# Nanobody substitutions against early nodulin-like protein 19

The target is early nodulin-like protein 19 from Arabidopsis thaliana.

Target sequence: KKYLVGDKKFWNPNINYTLWAQGKHFYVGDWLYFVFYRDQHNILEVNKADYEKCISNRPIRNYTRGAGRDIVPLYETRRYYLLDGRGGCVQGMKLDVLVETPPPPPPFTPPPPAQ

Starting nanobody, numbered sequentially along the chain: QVQLQESGGGLVQPGSSLRLSCAASGFTFDEYLMHWVRQAPGKGPEWVSIITPLSTIINYATSVKGRFSISRDNPSKTLYLQMNSLRPEDSAVYYCAREDPDTVFESDNDVDFPYRGQGTQVTVSS

Folding the sequences together gives this model.
Amino acid sequence: KKYLVGDKKFWNPNINYTLWAQGKHFYVGDWLYFVFYRDQHNILEVNKADYEKCISNRPIRNYTRGAGRDIVPLYETRRYYLLDGRGGCVQGMKLDVLVETPPPPPPFTPPPPAQ
Amino acid sequence: QVQLQESGGGLVQPGSSLRLSCAASGFTFDEYLMHWVRQAPGKGPEWVSIITPLSTIINYATSVKGRFSISRDNPSKTLYLQMNSLRPEDSAVYYCAREDPDTVFESDNDVDFPYRGQGTQVTVSS
């Protein structure tokens, strides 16, 4: 499933992305979709400590490709810490998601392969 | 049925302006991100521009930024591309495209949209 981060508010300052993420379940094979002004923002993955302090100079990965429409594929069962490294993080442009294994299918269907 | 119909292309001289229109029907136009893409003869397709449902975020390919302007009129279900200072390298068939919620983009120039129109030809020649 593709999640449009921020819904109709997109990736912008002064938006509560923790609230946006509440009630959502992210599974391996899902991806996050970010839309933003290409000249103002980016989308970086960082470790937890850097996420909490909005440190962006040593990202694990830069997902920004330049068109202002970027995806973060969720390939691993872990927590991802994502932020804007161009000043937006301190204005709330940060998102923390826990990625889980999908629940088993109904009893008449075999479980999916292990991740 | 999702339908998109482009119009407004033509044969013009370098430096001219054209305004392309895209009439949409068969879906809730004001809920979708929309794109312009173009394809020149003998070349792969090229992404041109994106506009959000309420026009709050707009981006352009570097090759057209400052010359082209995307807009939409949601009540009339119409997407527009104003093209100024046209150059011979802008010659292409131009398509409007609806972004499918399930579409996965592999690169910045990923232009494989299942919902696009038949296109309108723009030819810029001296």

All structures and outcomes here are computed predictions, and no binding has been measured.

## 1. E99D

In the nanobody's CDR3, E99 forms a salt bridge with target K2 and rests against target Y33, to which it also hydrogen-bonds. E99D shortens it by one methylene.

The design is a far better predicted binder and becomes the parent sequence. D99 keeps the Y33 hydrogen bond but now lies against target R69 and pairs with its charge. The shorter acid probably suits this arginine better, although contacts also shift elsewhere, with framework W47 reaching target R38.

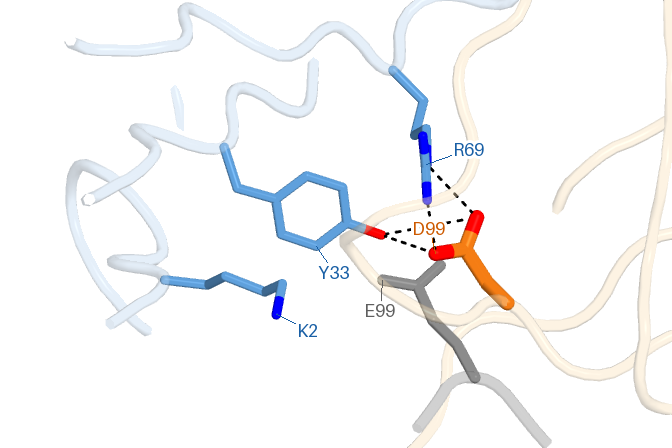
E99D, with the old side chain in gray, the new one in orange, and target K2, Y33 and R69 in blue. Only one of the repeated predictions is pictured each time, with dashes for its possible hydrogen bonds; the discussion ignores those that don't recur across predictions.

## 2. P101F/V111F

Two CDR3 residues become phenylalanine: P101, which touches target K2 and Y33, and V111, which has no lasting contact.

This design ranks slightly higher, and both substitutions are carried forward. F101 spreads over target Y33, V35 and R69, F111 reaches target A67, and binder D99 loses its hydrogen bond to Y33. The rings may help by covering more surface, but their contributions cannot be separated.

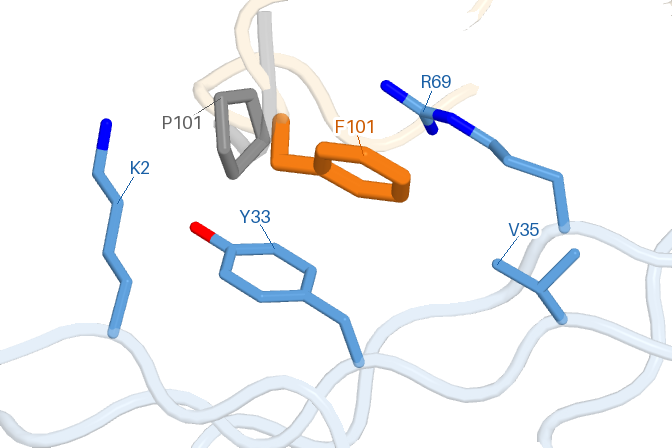
P101F beside target K2, Y33, V35 and R69.

## 3. I50M/F101E

I50 in CDR2 leans on target R69, while binder F101 covers target Y33, V35 and R69. They become a flexible methionine and a charged glutamate.

The pair scores slightly above the parent sequence and replaces it. M50 only grazes target V35, A67 and G68, and E101 retains just Y33. These sparser contacts do not explain the gain, though an acid may be at home near target K2 and R69.

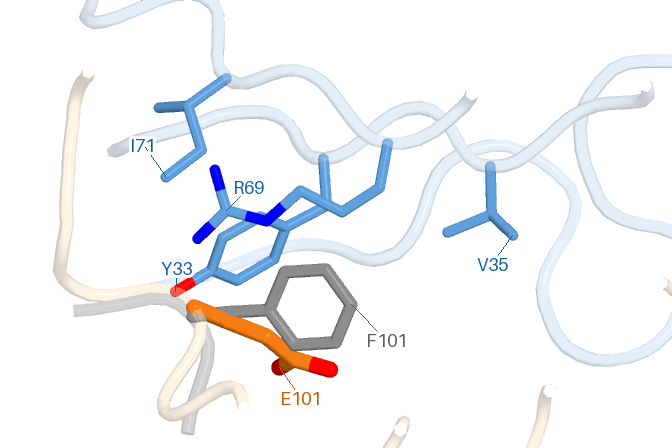
F101E with target Y33, V35, R69 and I71.

## 4. M50I/E101P

Binder M50, loosely touching target V35, A67 and G68, and binder E101, against target Y33, both return to their starting identities.

The result is predicted to bind worse and is set aside. I50 regains target R69 and P101 still meets Y33, but the neighboring loop changes: D102 loses a salt bridge to target K2, T103 a backbone hydrogen bond to R69, and V104 its contact with target I71. Proline's constrained backbone may be responsible, although it is not tested alone.

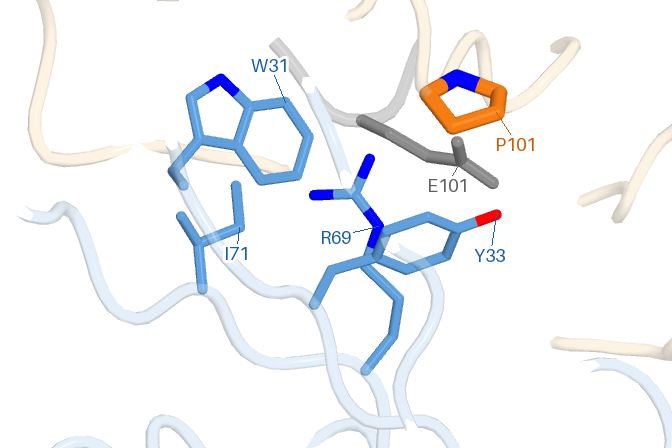
E101P among target W31, Y33, R69 and I71.

## 5. F105Q

F105 in CDR3 makes a backbone hydrogen bond to target R65. F105Q exchanges its ring for a polar amide.

Predicted binding is about the same, and the parent sequence stays. Q105 preserves the bond and also lies along R65. A main-chain interaction can survive a change of side chain, which may be why the ring appears dispensable.

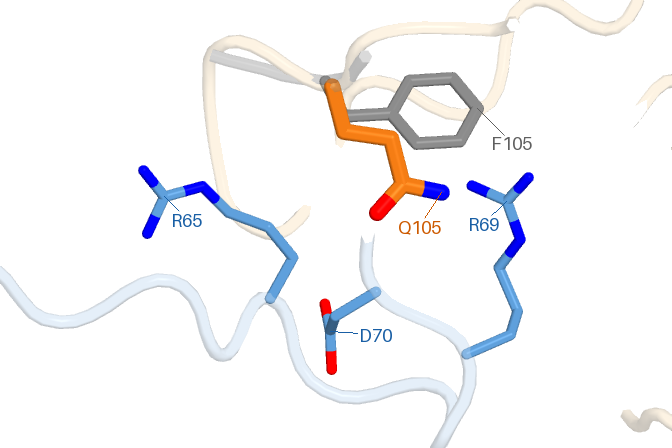
F105Q near target R65, R69 and D70.

## 6. M50H/D100M

Both binder positions are loosely engaged, with M50 skimming target V35, A67 and G68, and D100 brushing target K2.

With histidine and methionine in their places, the design ranks level with the parent sequence and is not kept. H50 sits against A67 and hydrogen-bonds to its backbone, while M100 scarcely reaches target R69. The salt bridge to K2 passes from binder D102 to E101, so gains and losses may cancel.

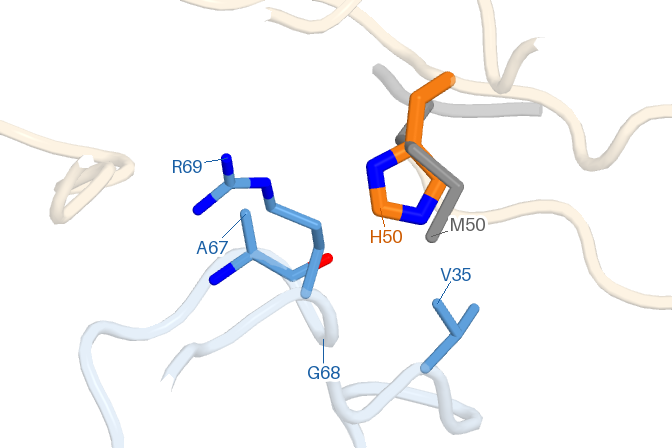
M50H with target V35, A67, G68 and R69.

## 7. T103Q/F111D

Binder T103, which has a backbone hydrogen bond to target R69, becomes glutamine. Binder F111, resting on target R65 and A67, becomes aspartate.

The ranking hardly moves, leaving the parent sequence in place. Q103 keeps the backbone bond, whereas D111 finds no stable partner. The ring at 111 thus seems nonessential here, perhaps because new contacts, such as binder M50 against R69, compensate.

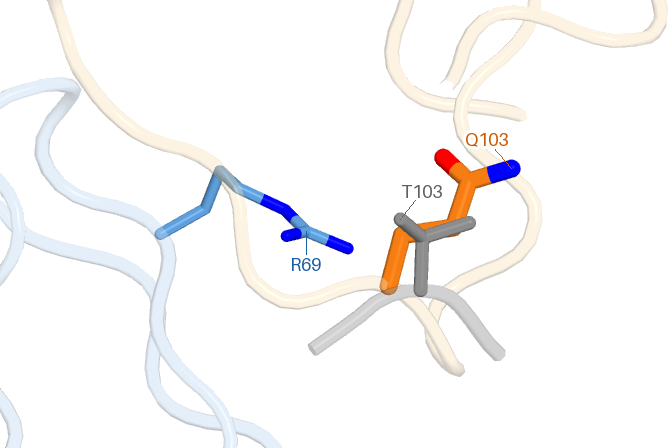
T103Q next to target R69.

## 8. D100L/F111K

Leucine replaces binder D100, at the fringe of target K2, and lysine replaces binder F111, which contacts target R65 and A67.

This is a far poorer predicted binder, and it is dropped. L100 makes a backbone hydrogen bond to target R69, but K111 disengages. Binder L33 and T52 also lose their contacts with target V35 and F10, respectively. Removing an acid while adding a base may be costly against this arginine-rich surface, though neither substitution can be blamed alone.

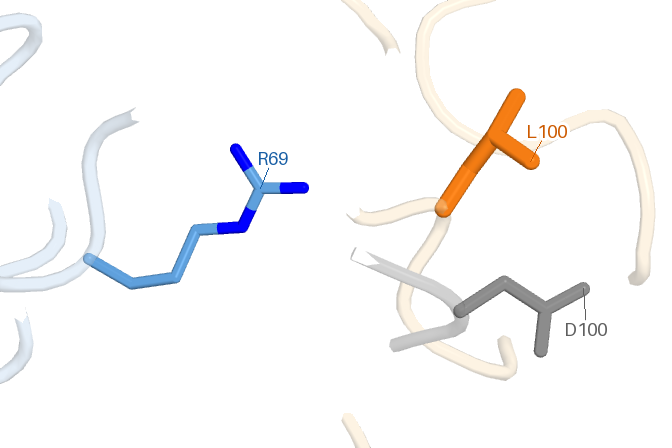
D100L next to target R69.

## 9. T56M/D108E

T56 in CDR2 forms a backbone hydrogen bond with target Y37, and D108 in CDR3 lightly touches target R65. Both receive longer side chains.

The design scores neither above nor below the parent sequence and is not adopted. M56 keeps the bond, and E108 meets target G66 and forms a salt bridge with target R38. Binder D102 meanwhile loses its bridge to target K2, which may offset the new ion pair.

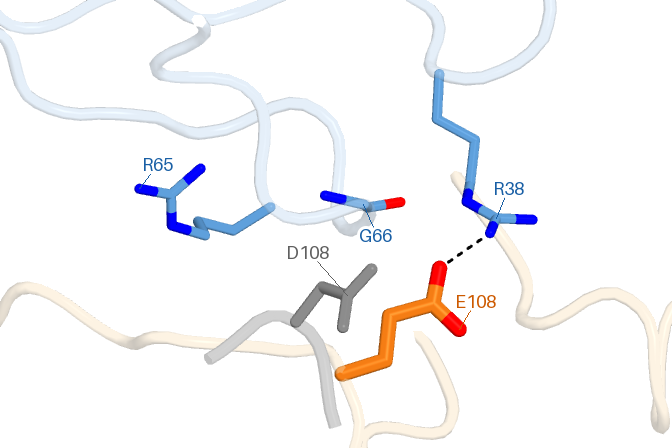
D108E with target R38, R65 and G66.

## 10. E101R/T103I

Binder E101, against target Y33, has its charge reversed. Binder T103, backbone-bonded to target R69, becomes nonpolar.

The design is predicted to bind about equally well, so the parent sequence stands. R101 lies against target W31 and Y33, and I103 preserves the backbone bond. This argues against a need for negative charge at 101. The methylene groups common to glutamate and arginine may be what the tyrosine accommodates.

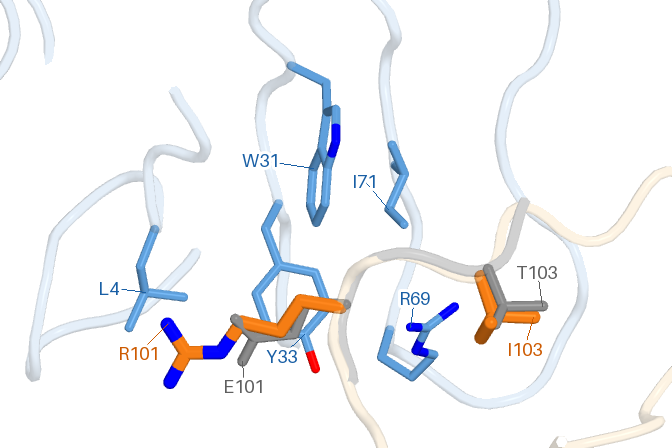
E101R/T103I among target L4, W31, Y33, R69 and I71.

## 11. D99E/E101P

Binder D99 lies against target R69 in a salt bridge, and binder E101 touches target Y33. Both revert to the starting residues.

The combination ranks lower and is discarded. E99 still pairs with R69 and hydrogen-bonds to Y33, while P101 contacts Y33 and target K2. However, binder T56, T103 and F105 lose their backbone hydrogen bonds to the target. The R69 salt bridge is evidently not sufficient, and the loop geometry around it probably matters too.

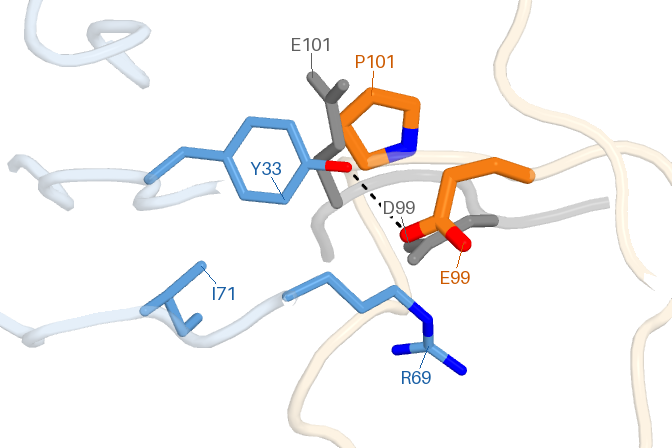
D99E/E101P with target Y33, R69 and I71.

## 12. E101P/F111V

Proline replaces binder E101 beside target Y33, and valine replaces binder F111 beside target R65 and A67.

The design scores below the parent sequence, which is retained. P101 keeps Y33, but V111 makes no persistent contact, and binder V104 leaves target I71. Either a stiffer loop or the smaller side chain at 111 could contribute.

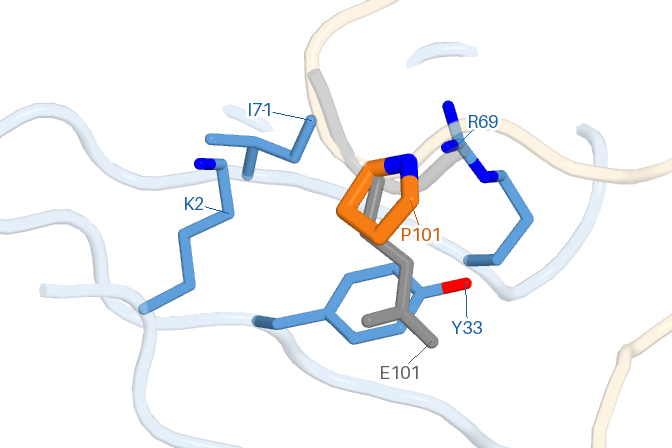
E101P near target K2, Y33, R69 and I71.

## 13. E101M/D102W

Two binder acids become hydrophobic. E101 contacts target Y33, while D102 forms a salt bridge with target K2 and rests against target W31.

There is no clear change in rank, and neither substitution is kept. M101 stays on Y33, and W102 lies against K2 and W31. The broad indole surface may make up for the lost charge pair.

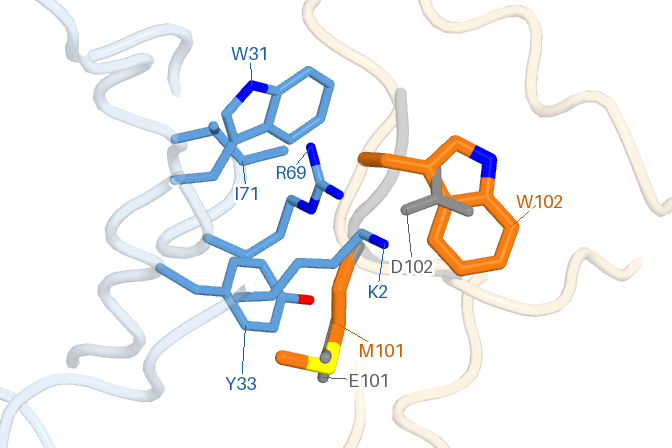
E101M/D102W with target K2, W31, Y33, R69 and I71.

## 14. I57V/D100Y

I57 in CDR2 nestles among target F10, V35, F36 and Y37, and valine trims it by one carbon. Binder D100, in faint contact with target K2, becomes tyrosine.

Predicted binding is far worse, so the parent sequence remains. V57 keeps the same neighbors, Y100 makes a backbone hydrogen bond to target R69, and binder E101 moves from target Y33 to K2. Valine may fill the hydrophobic patch less well, or tyrosine may disturb CDR3. Design 8 also has a bulky residue at 100, though flexible methionine is tolerated in design 6.

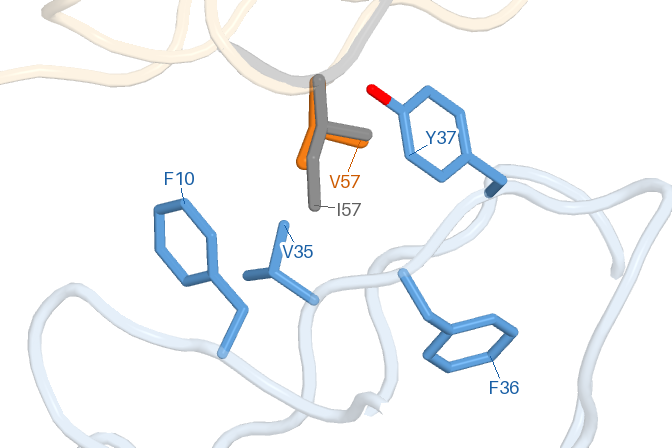
I57V among target F10, V35, F36 and Y37.

## 15. E101P/E106R

Binder E101, on target Y33, becomes proline, and binder E106, just within reach of target R65, becomes arginine.

This design ranks alongside the parent sequence without replacing it. P101 keeps Y33 and adds a backbone hydrogen bond to target R69, while R106 stays peripheral. Binder F105 settles against target R65, A67 and R69. Proline at 101 therefore does not always bring a loss, and its effect seems to depend on the rest of the loop.

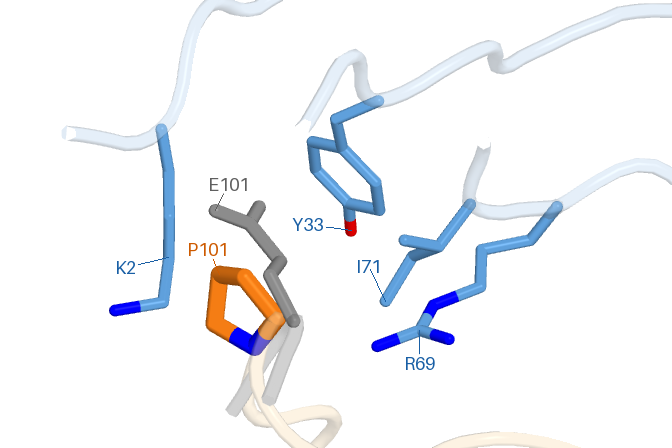
E101P beside target K2, Y33, R69 and I71.

## 16. I57L/D108E

Binder I57, surrounded by target F10, V35, F36 and Y37, changes to its isomer leucine. Binder D108, grazing target R65, is lengthened.

The result is a comparable predicted binder and is not carried forward. L57 keeps the same partners, and E108 touches target G66 without the salt bridge seen in design 9. Leucine plausibly works because it preserves the nonpolar volume.

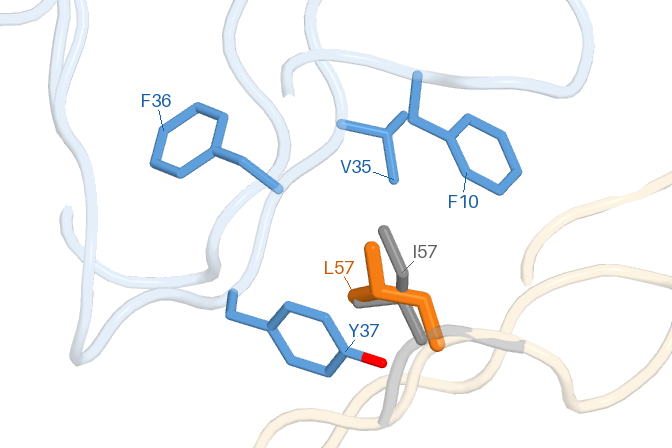
I57L among target F10, V35, F36 and Y37.

## What the target wants from a binder

Design 3 is the best overall. It carries I50M/E99D/P101E/V111F relative to the starting nanobody and is predicted to bind far better, with a confidently modelled interface.

Final sequence: QVQLQESGGGLVQPGSSLRLSCAASGFTFDEYLMHWVRQAPGKGPEWVSMITPLSTIINYATSVKGRFSISRDNPSKTLYLQMNSLRPEDSAVYYCARDDEDTVFESDNDFDFPYRGQGTQVTVSS

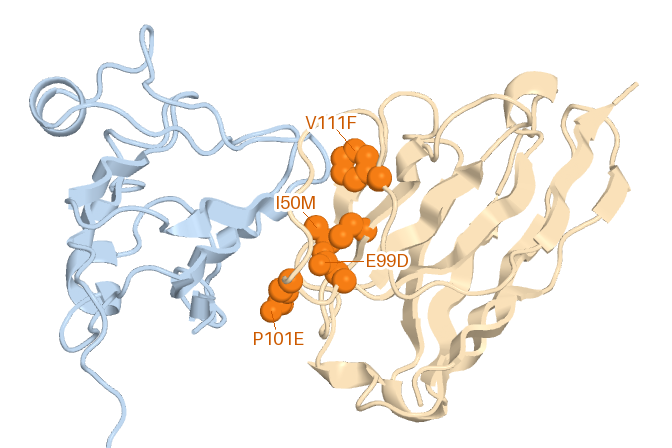
The final complex, with the target pale blue, the binder pale orange and the side chains changed from the start as orange spheres.

The predictions favor a binder that holds two adjoining regions. On one side, binder L33, T52 and I57 cover the hydrophobic surface around target F10 and V35, with isoleucine or leucine suiting position 57. Binder N59 hydrogen-bonds to the backbone of target F36, R38 and A67, framework W47 contacts R38 and A67, and framework K65 pairs with target D39. Of these binder positions only 57 is varied, so the other roles are inferred from the structure.

On the other side, CDR3 engages target R69 and its surroundings. The clearest preference is for the short acid aspartate at binder position 99, the only substitution to give a large gain alone. Position 101 accepts long side chains of varied charge against target Y33, and 102 accepts aspartate or tryptophan. Binder positions 56, 103 and 105 bond through the backbone and tolerate the replacements tried. Phenylalanine at 111 adds contact but appears optional.

The predictions argue against glutamate at 99 and, in most combinations, proline at 101. They most strongly disfavor D100L/F111K and I57V/D100Y, which suggests caution with branched or aromatic bulk at 100, positive charge at 111 and a smaller side chain at 57.